Target, the outer membrane lipoprotein carrier protein LolA from Alphaproteobacteria: MLARERCSFKMRIFRTLSAPFRGMLAAGLISFLVPAQLAAQSADETKLIARAEQAITDLITLKAKFIQVSSDGSLGEGRVYFRRPHQLRLDYENPATLSIVTSSVWVYVDDKIDKFVQALPVSETPFVPLLSETVSFRSQDVKTSASFEDGIVSVRLDKDTGEGAGRLLLEFDANSWQLRRWVITDALGITTTVTLQNPVYGEKLANRLFKVPSYQN

Starting binder, a nanobody (VHH) of 121 residues: QVQLVESGGGLVQAGGSLRLSCAASGFTFSKAVVHWYRQAPGKEREWVAAINTGTGSTHYADSVKGRFTISRDNAKNTVYLQMNSLKPEDTAVYYCNVDVFSPGGPNKDYWGQGTQVTVSA

Here is the predicted structure of the unmutated complex.
């Protein structure tokens, strides 16, 4: 049985992964007939998005340390393991309270304190763009934008409502096109920033890292 | 059944070149990642390079980057390791390894028997 205090960090991640994004307050009718200008995606922005899709497609494996900071002040650290396609593992450490392991269909949240596993569909998470066999940052219910500043390419994916609503920001080094950071914004506006440290690419990762965790009841 | 056969090893002087081959069978070649590893006597096995056989994407260990090139020929189900500017430190048994993609489950992992590379001073 979950207790709120023992699941605080896990619930924030779970809420981010599955919480719907509430629509913004609709702009009131302005008395003038001039419509608001919609930002058109430039040719340069389209090229940045496509190159970022290619950078994720080009991943084979990634392992790194990570530092996590949430806008509510909570901190986390640990190790991330990514083996494309479909397989991501996050191990939270110091203390070891939580692991997240994915398959092609499921995200498994392993509560190491209470020793139980929750599962939710990958399709309800912000991780779909990183995990899918075919990488696309564009879909019917996702607004995508990109920018380049100070050697960093940022790609933002906004999903309006429904399953997996929220915002994902991906940051790439513009020279190497290595993924450096991601930011998830949940429906309550709480951001969680994960920064990769000392990334290692291409090495084989052990299958045991991606085993579905289980506990006896 | 999955088979991986390495070939192309031998004795070469420092500064020389060799091309290793990893001939593969028994799985869908384009749905895998192939790695090269090496193991020198008395040392732990060391990762060298990787290629995704479907996308063609590659990665290299820092110790070989710029000198070694991994490539594939999907028509022949073969992965190559072109090794240039060889050093005595490159002396090892070279192994190919494959991670075969498995829908809905963990990848299946297979190793070849290895091929000896010896680089003399």
């Amino acid at each position: 049985m979950l207790a709120r205090e023992r699941c605080s960090f896990k619930m924030r991640i779970f809420r981010t992964l599955s919480a719907p994004f509430r629509g913004m307050l609709a702009a009131g009718l302005i008395s003038f007939l001039v419509p608001a200008q919609l930002a058109a995606q430039s040719a340069d922005e389209t090229k940045l998005i496509a190159r970022a899709e290619q950078a994720i497609t080009d991943l084979i494996t990634l392992k790194a340390k990570f530092i996590q900071v949430s806008s509510d002040g909570s901190l986390g650290e640990g190790r991330v393991y990514f083996r494309r396609p479909h397989q991501l593992r996050l191990d939270y450490e110091n203390p070891a309270t939580l692991s997240i392991v994915t398959s092609s269909v499921w995200v498994y949240v392993d509560d190491k304190i209470d020793k139980f596993v929750q599962a939710l569909p990958v399709s309800e998470t912000p991780f779909v763009p990183l995990l899918s066999e075919t990488v696309s940052f564009r879909s019917q219910d996702v607004k995508t934008s990109a920018s380049f500043e100070d050697g960093i390419v940022s790609v933002r994916l906004d999903k309006d409502t429904g399953e997996g609503a929220g915002r994902l920001l991906l940051e790439f080094d513009a020279n190497s096109w290595q993924l450096r950071r991601w930011v998830i914004t949940d429906a309550l506006g709480i951001t969680t920033t994960v920064t990769l440290q000392n990334p290692v690419y291409g090495e084989k990762l052990a299958n045991r890292l991606f085993k579905v965790p289980s506990y006896q009841n | 059944q999955v088979q991986l056969v390495e070939s192309g090893g031998g004795l070469v002087q420092a500064g020389g070149s060799l091309r290793l081959s990893c001939a593969a069978s028994g799985f869908t070649f384009s749905k895998a990642v192939v790695h090269w590893y090496r193991q020198a006597p008395g040392k732990e096995r060391e990762w060298v390079a990787a290629i995704n056989t479907g996308t063609g994407s590659t990665h290299y260990a820092d110790s070989v980057k710029g000198r070694f090139t991994i490539s594939r020929d999907n028509a022949k189900n073969t992965v190559y390791l072109q090794m240039n500017s060889l050093k005595p430190e490159d002396t090892a048994v070279y192994y190919c390894n494959v991670d075969v993609f498995s829908p809905g489950g963990p990848n299946k992992d297979y190793w070849g028997q290895g091929t000896q590379v010896t680089v003399s001073a």

The site on LolA took in the stretch from Thr57 to Ile60, a patch around Arg83 and Pro85, and the segment from Tyr201 to Asn207. The nanobody's CDR2 lay against the first of these, and its CDR3 reached the other two. The target's Lys204 was surrounded by binder residues His35, Tyr37, Asn97 and Trp111, and formed salt bridges with Asp99 and Asp109. Residues are numbered sequentially along each chain, without an antibody numbering scheme.

All structures were predictions, and every change in binding was a computational model's estimate rather than a measurement.

## Mutant 1: N107T

Asn107 in CDR3 rested against the target's Arg83 and made a backbone hydrogen bond to Asn207. Replacing it with threonine was predicted to be severely damaging. The mutant could not be placed reliably on LolA, so the reason was uncertain, but a side chain branched so near the backbone may have disturbed the loop. The starting sequence remained the working design.

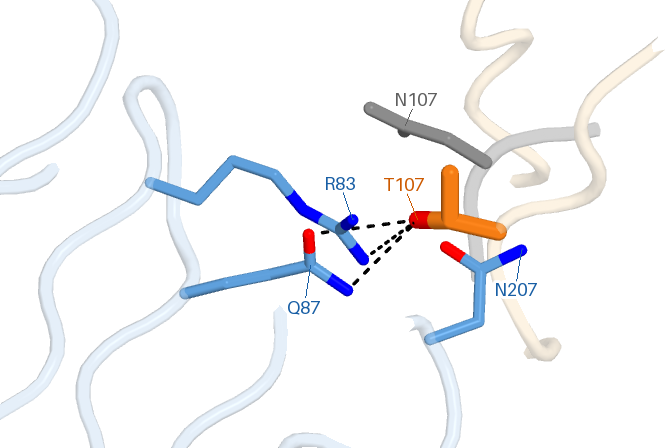
N107T beside LolA's Arg83, Gln87 and Asn207, with the old side chain in gray, the new one in orange and target residues in blue. The close-ups each come from a single predicted structure, whose polar contacts are dashed; only those that persist from model to model count as bonds in the text.

## Mutant 2: H59F

His59 in CDR2 hydrogen-bonded to the backbone of LolA's Asp58 while touching Ile60, Tyr201 and Gly202. Phenylalanine here was predicted to be highly damaging. No dependable binding mode emerged. Phenylalanine offers a flat ring but lacks histidine's nitrogens, which suggested that the hydrogen bond mattered, although the larger ring may also have fitted poorly.

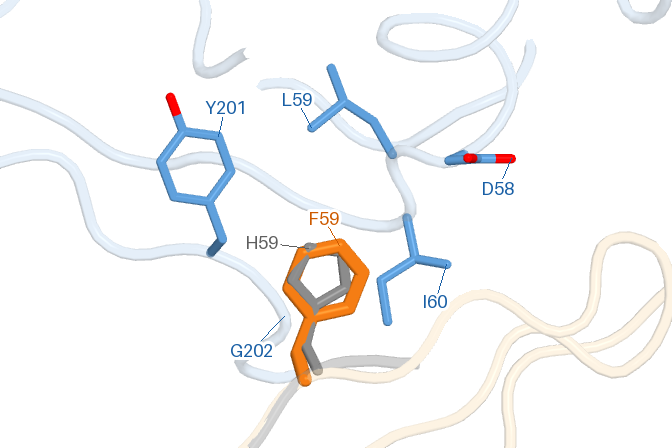
H59F with the target's Asp58, Ile60, Tyr201 and Gly202.

## Mutant 3: F101Y

Phe101 in CDR3 lay against the target's Pro85, and this mutation added a hydroxyl to its ring. The change was predicted to be advantageous, and it entered the working design. Tyr101 leaned on LolA's His86, while the binder's Asp99 switched its salt bridge from Lys204 to Arg83. A ring with a polar tip may have suited the histidine's surroundings, though its effect could not be separated from the shifted charge pairing.

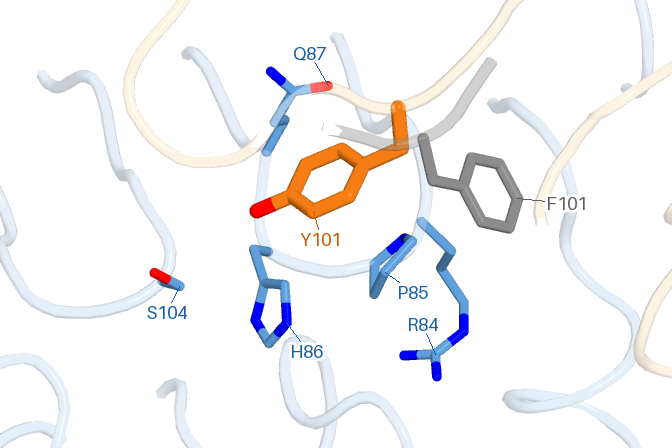
F101Y near the target's Pro85, His86 and Gln87.

## Mutant 4: S57Y

Ser57 in CDR2 sat against LolA's Asp58 and hydrogen-bonded to it. With tyrosine in its place, the predicted effect was strongly damaging. The model found no convincing complex. Although tyrosine also has a hydroxyl, it holds it much farther from the backbone, probably too far to repeat the serine's bond.

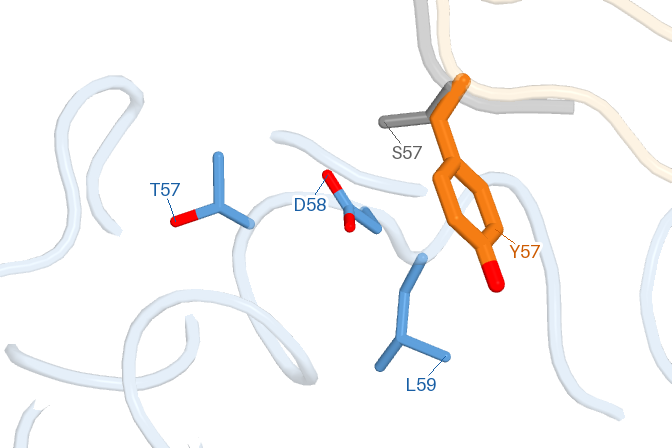
S57Y alongside the target's Thr57, Asp58 and Leu59.

## Mutant 5: Y101W

The binder's new Tyr101, in contact with the target's His86, was enlarged to tryptophan. This was predicted to be damaging, and tyrosine stayed. The indole settled against Pro85, as the original phenylalanine had. Of the three aromatic residues, the preferred one was thus the one that engaged His86, which hinted that ring placement counted for more than ring size.

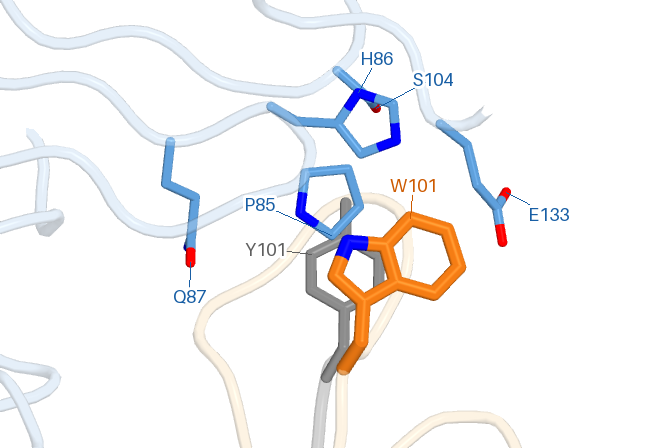
Y101W with LolA's Pro85, His86, Gln87 and Glu133.

## Mutant 6: A50D

Ala50 in CDR2 only grazed the target's Ile60 and Gly202. An aspartate there was predicted to be very damaging. The resulting complex was too uncertain to interpret. A carboxylate would plausibly have been ill at ease beside hydrophobic Ile60, and LolA's nearby Glu203 may have repelled it.

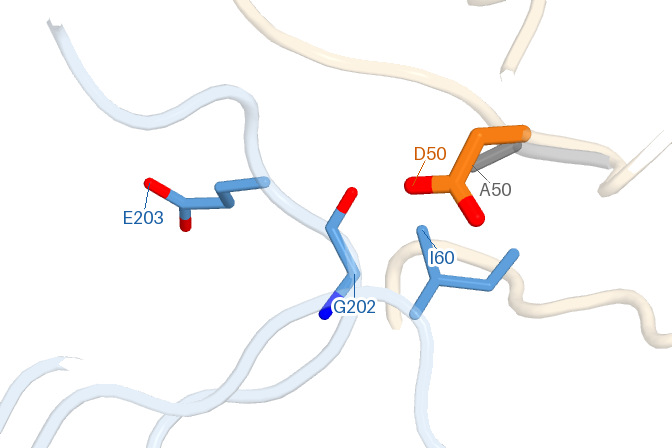
A50D, superimposed on the earlier design's pose, with the target's Ile60, Gly202 and Glu203.

## Mutant 7: S57R

The binder's Ser57, still hydrogen-bonded to the target's Asp58, was changed to arginine. The prediction was of a severely damaging mutation. Arginine can in principle pair with aspartate, but no trustworthy arrangement appeared. Its long side chain probably could not be accommodated where the partner was already within a serine's reach.

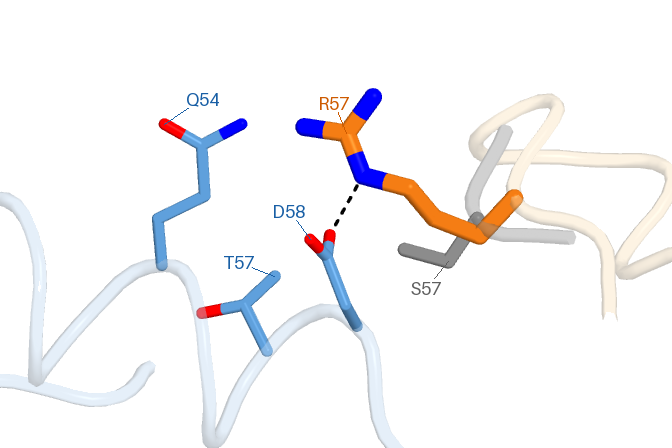
S57R next to LolA's Gln54, Thr57 and Asp58.

## Mutant 8: D109E

Asp109 in CDR3 lay against the target's Lys204 and formed a salt bridge with it. Glutamate, which kept the charge and added one methylene, was predicted to be highly damaging. The mutant had no well-defined position on LolA. With so many binder residues gathered around the lysine, the carboxylate's exact placement probably mattered as well as its charge.

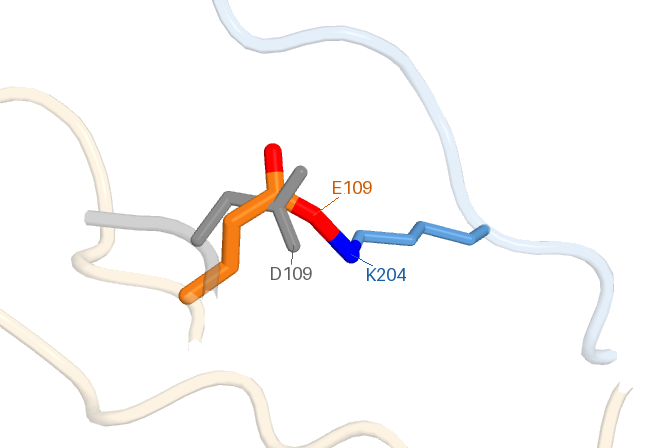
D109E and the target's Lys204.

## Mutant 9: P106S

Pro106 in CDR3, which touched LolA's Asn207, was exchanged for serine. The model predicted this to be advantageous, and P106S joined F101Y in the working design. Ser106 made a hydrogen bond to the target's Lys211, while the binder's Asp99 lost its salt bridge to Arg83. The new polar contact, perhaps helped by a backbone freed from the proline ring, apparently outweighed that loss.

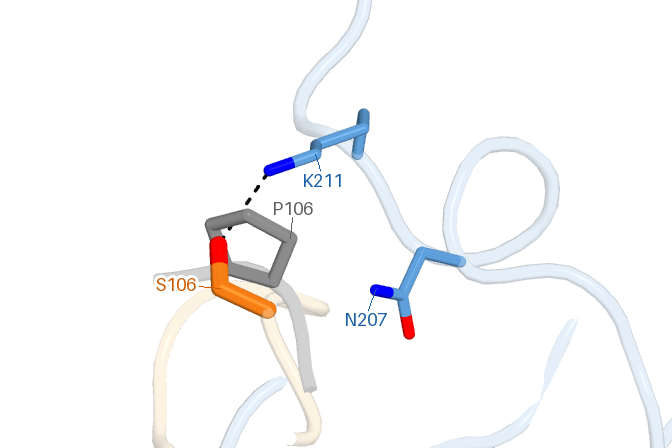
P106S with the target's Asn207 and Lys211.

## Mutant 10: S57F

In the updated working design, Ser57 touched LolA's Ile60 as well as its hydrogen-bonding partner, Asp58. Substituting phenylalanine was predicted to be strongly damaging. The ring lay against Asp58, but the hydrogen bond and the Ile60 contact were gone; elsewhere, the binder's Asp109 gained packing against Lys204. Facing a carboxylate with a bulky nonpolar ring instead of a hydroxyl was the likely cost.

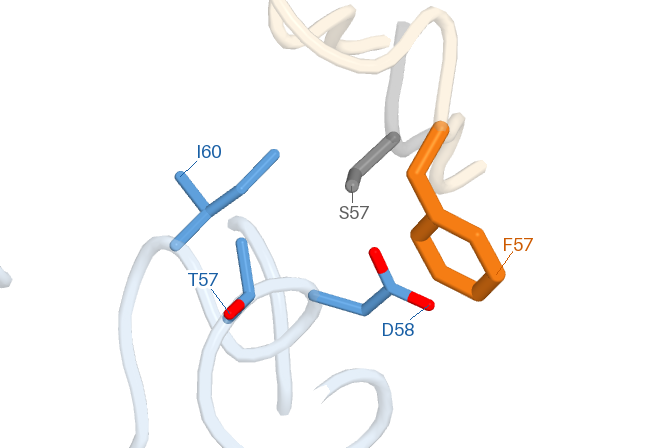
S57F beside LolA's Thr57, Asp58 and Ile60.

## Mutant 11: S57R

Arginine again replaced the binder's Ser57, which contacted the target's Asp58 and Ile60, this time with P106S present. As before, it was predicted to be severely damaging. The binding mode was again unresolved, suggesting that the change in CDR3 had done nothing to make room for a long side chain in CDR2.

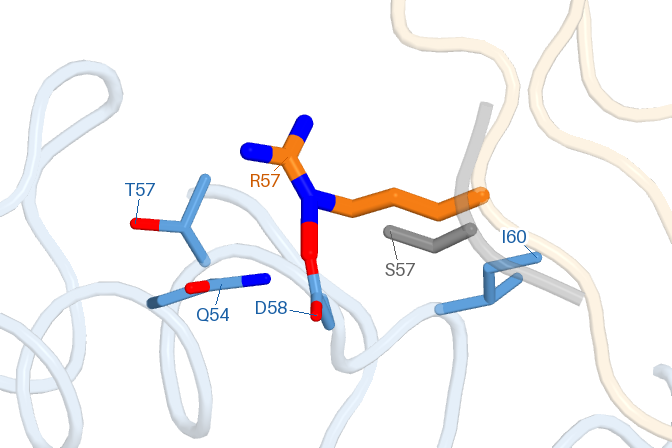
S57R with the target's Gln54, Thr57, Asp58 and Ile60.

## Mutant 12: G105S

Gly105 in CDR3 made only glancing contact with LolA's Arg83, Gln87, Asn207, Phe210 and Lys211. Serine at this position was predicted to be damaging. It found no consistent partner on the target, and the contacts did not explain the result. Glycine may have allowed a backbone turn that serine adopted less easily.

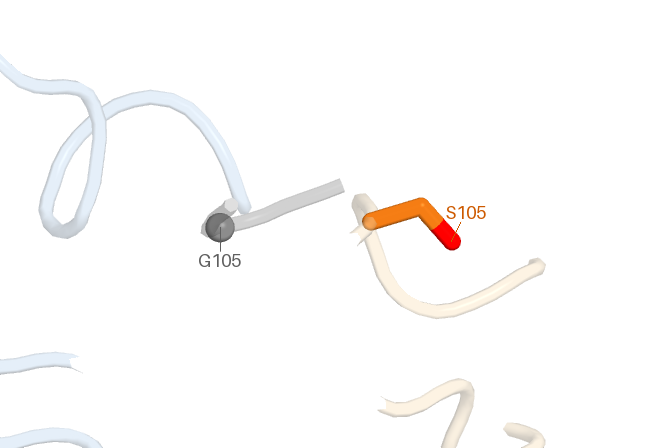
G105S, with the earlier binder superimposed on the new pose and no target residue close enough to be drawn.

## Mutant 13: D99S

By this stage Asp99 in CDR3 had no salt bridge and merely brushed the target's Arg83. Its mutation to serine was predicted to be very damaging. No reliable complex was obtained, and so faint a contact could hardly account for the effect. Because Asp99 had paired with LolA's Lys204 or Arg83 in earlier designs, its negative charge may have helped to balance these basic residues.

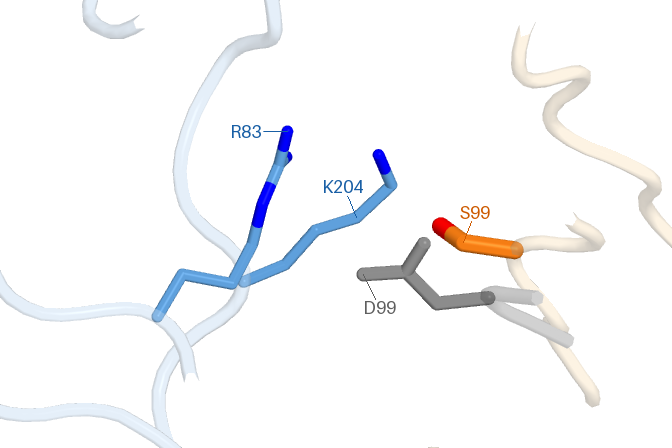
D99S, overlaid on the earlier design's pose, with LolA's Arg83 and Lys204.

## Mutant 14: V33W

Val33 in CDR1 made a hydrophobic contact with the target's Ile60. Enlarging it to tryptophan was highly damaging in the prediction. The model could not settle on a bound arrangement. Since the binder's Asn52 and His59 also lay close to Ile60, there was probably too little room for an indole.

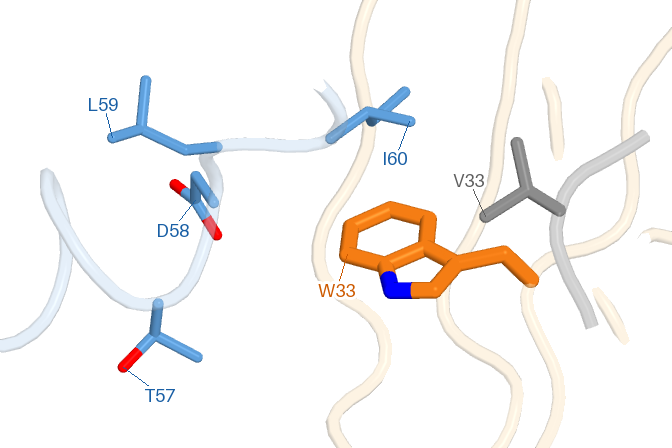
V33W near the target's Thr57, Asp58, Leu59 and Ile60.

## Mutant 15: H35Y

His35 in CDR1 hydrogen-bonded to the backbone of LolA's Gly202 and rested against Lys204. Tyrosine was predicted to be strongly advantageous, and it was kept. Tyr35 gave up that hydrogen bond but lay across both Glu203 and Lys204. The binder's Tyr37 gained a hydrogen bond to the Lys204 backbone, and Asp99 now formed salt bridges with both Arg83 and Lys204. The larger ring appeared to seat this target loop better, so that neighbouring residues shared in the gain.

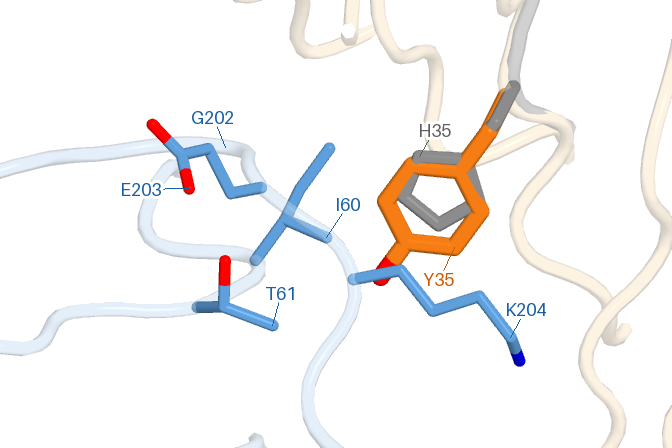
H35Y with LolA's Ile60, Gly202, Glu203 and Lys204.

## The resulting design

The best design carried H35Y/F101Y/P106S: QVQLVESGGGLVQAGGSLRLSCAASGFTFSKAVVYWYRQAPGKEREWVAAINTGTGSTHYADSVKGRFTISRDNAKNTVYLQMNSLKPEDTAVYYCNVDVYSPGGSNKDYWGQGTQVTVSA

Its interface was modelled with confidence, and together the mutations were predicted to be strongly advantageous relative to the start.

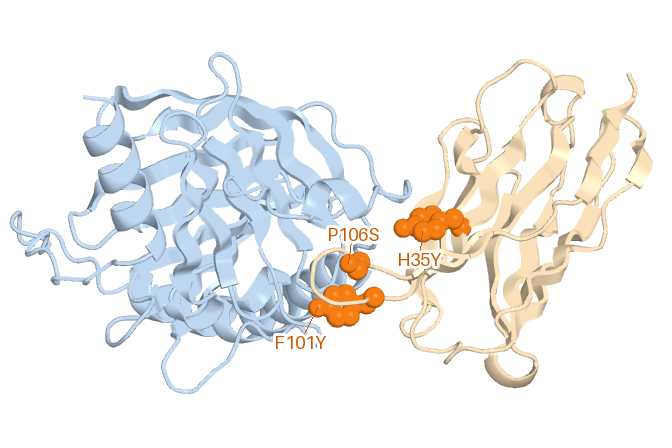
The whole final complex, with LolA in pale blue, the nanobody in pale orange and the side chains that differ from the start as orange spheres.

The predictions favored a binder that enclosed LolA's Lys204 with aromatic and polar side chains (Tyr35, Tyr37, Trp111 and Asn97) and met its charge with aspartates at 99 and 109, the former also reaching Arg83. Elsewhere in CDR3, they favored tyrosine at 101 against the target's Pro85, His86 and Gln87, glycine at 105, serine at 106 to bond with Lys211, and asparagine at 107 to engage Arg83, Gln87 and Asn207.

Around the target's Asp58 and Ile60, they favored the residues already present: compact nonpolar side chains at binder positions 33 and 50, and hydrogen bonds from Ser57 and His59. The changes to avoid were added bulk at 33 or 57, a negative charge at 50, a nonpolar ring at 59, loss of the acid at 99, tryptophan at 101, serine at 105, threonine at 107 and a longer acid at 109.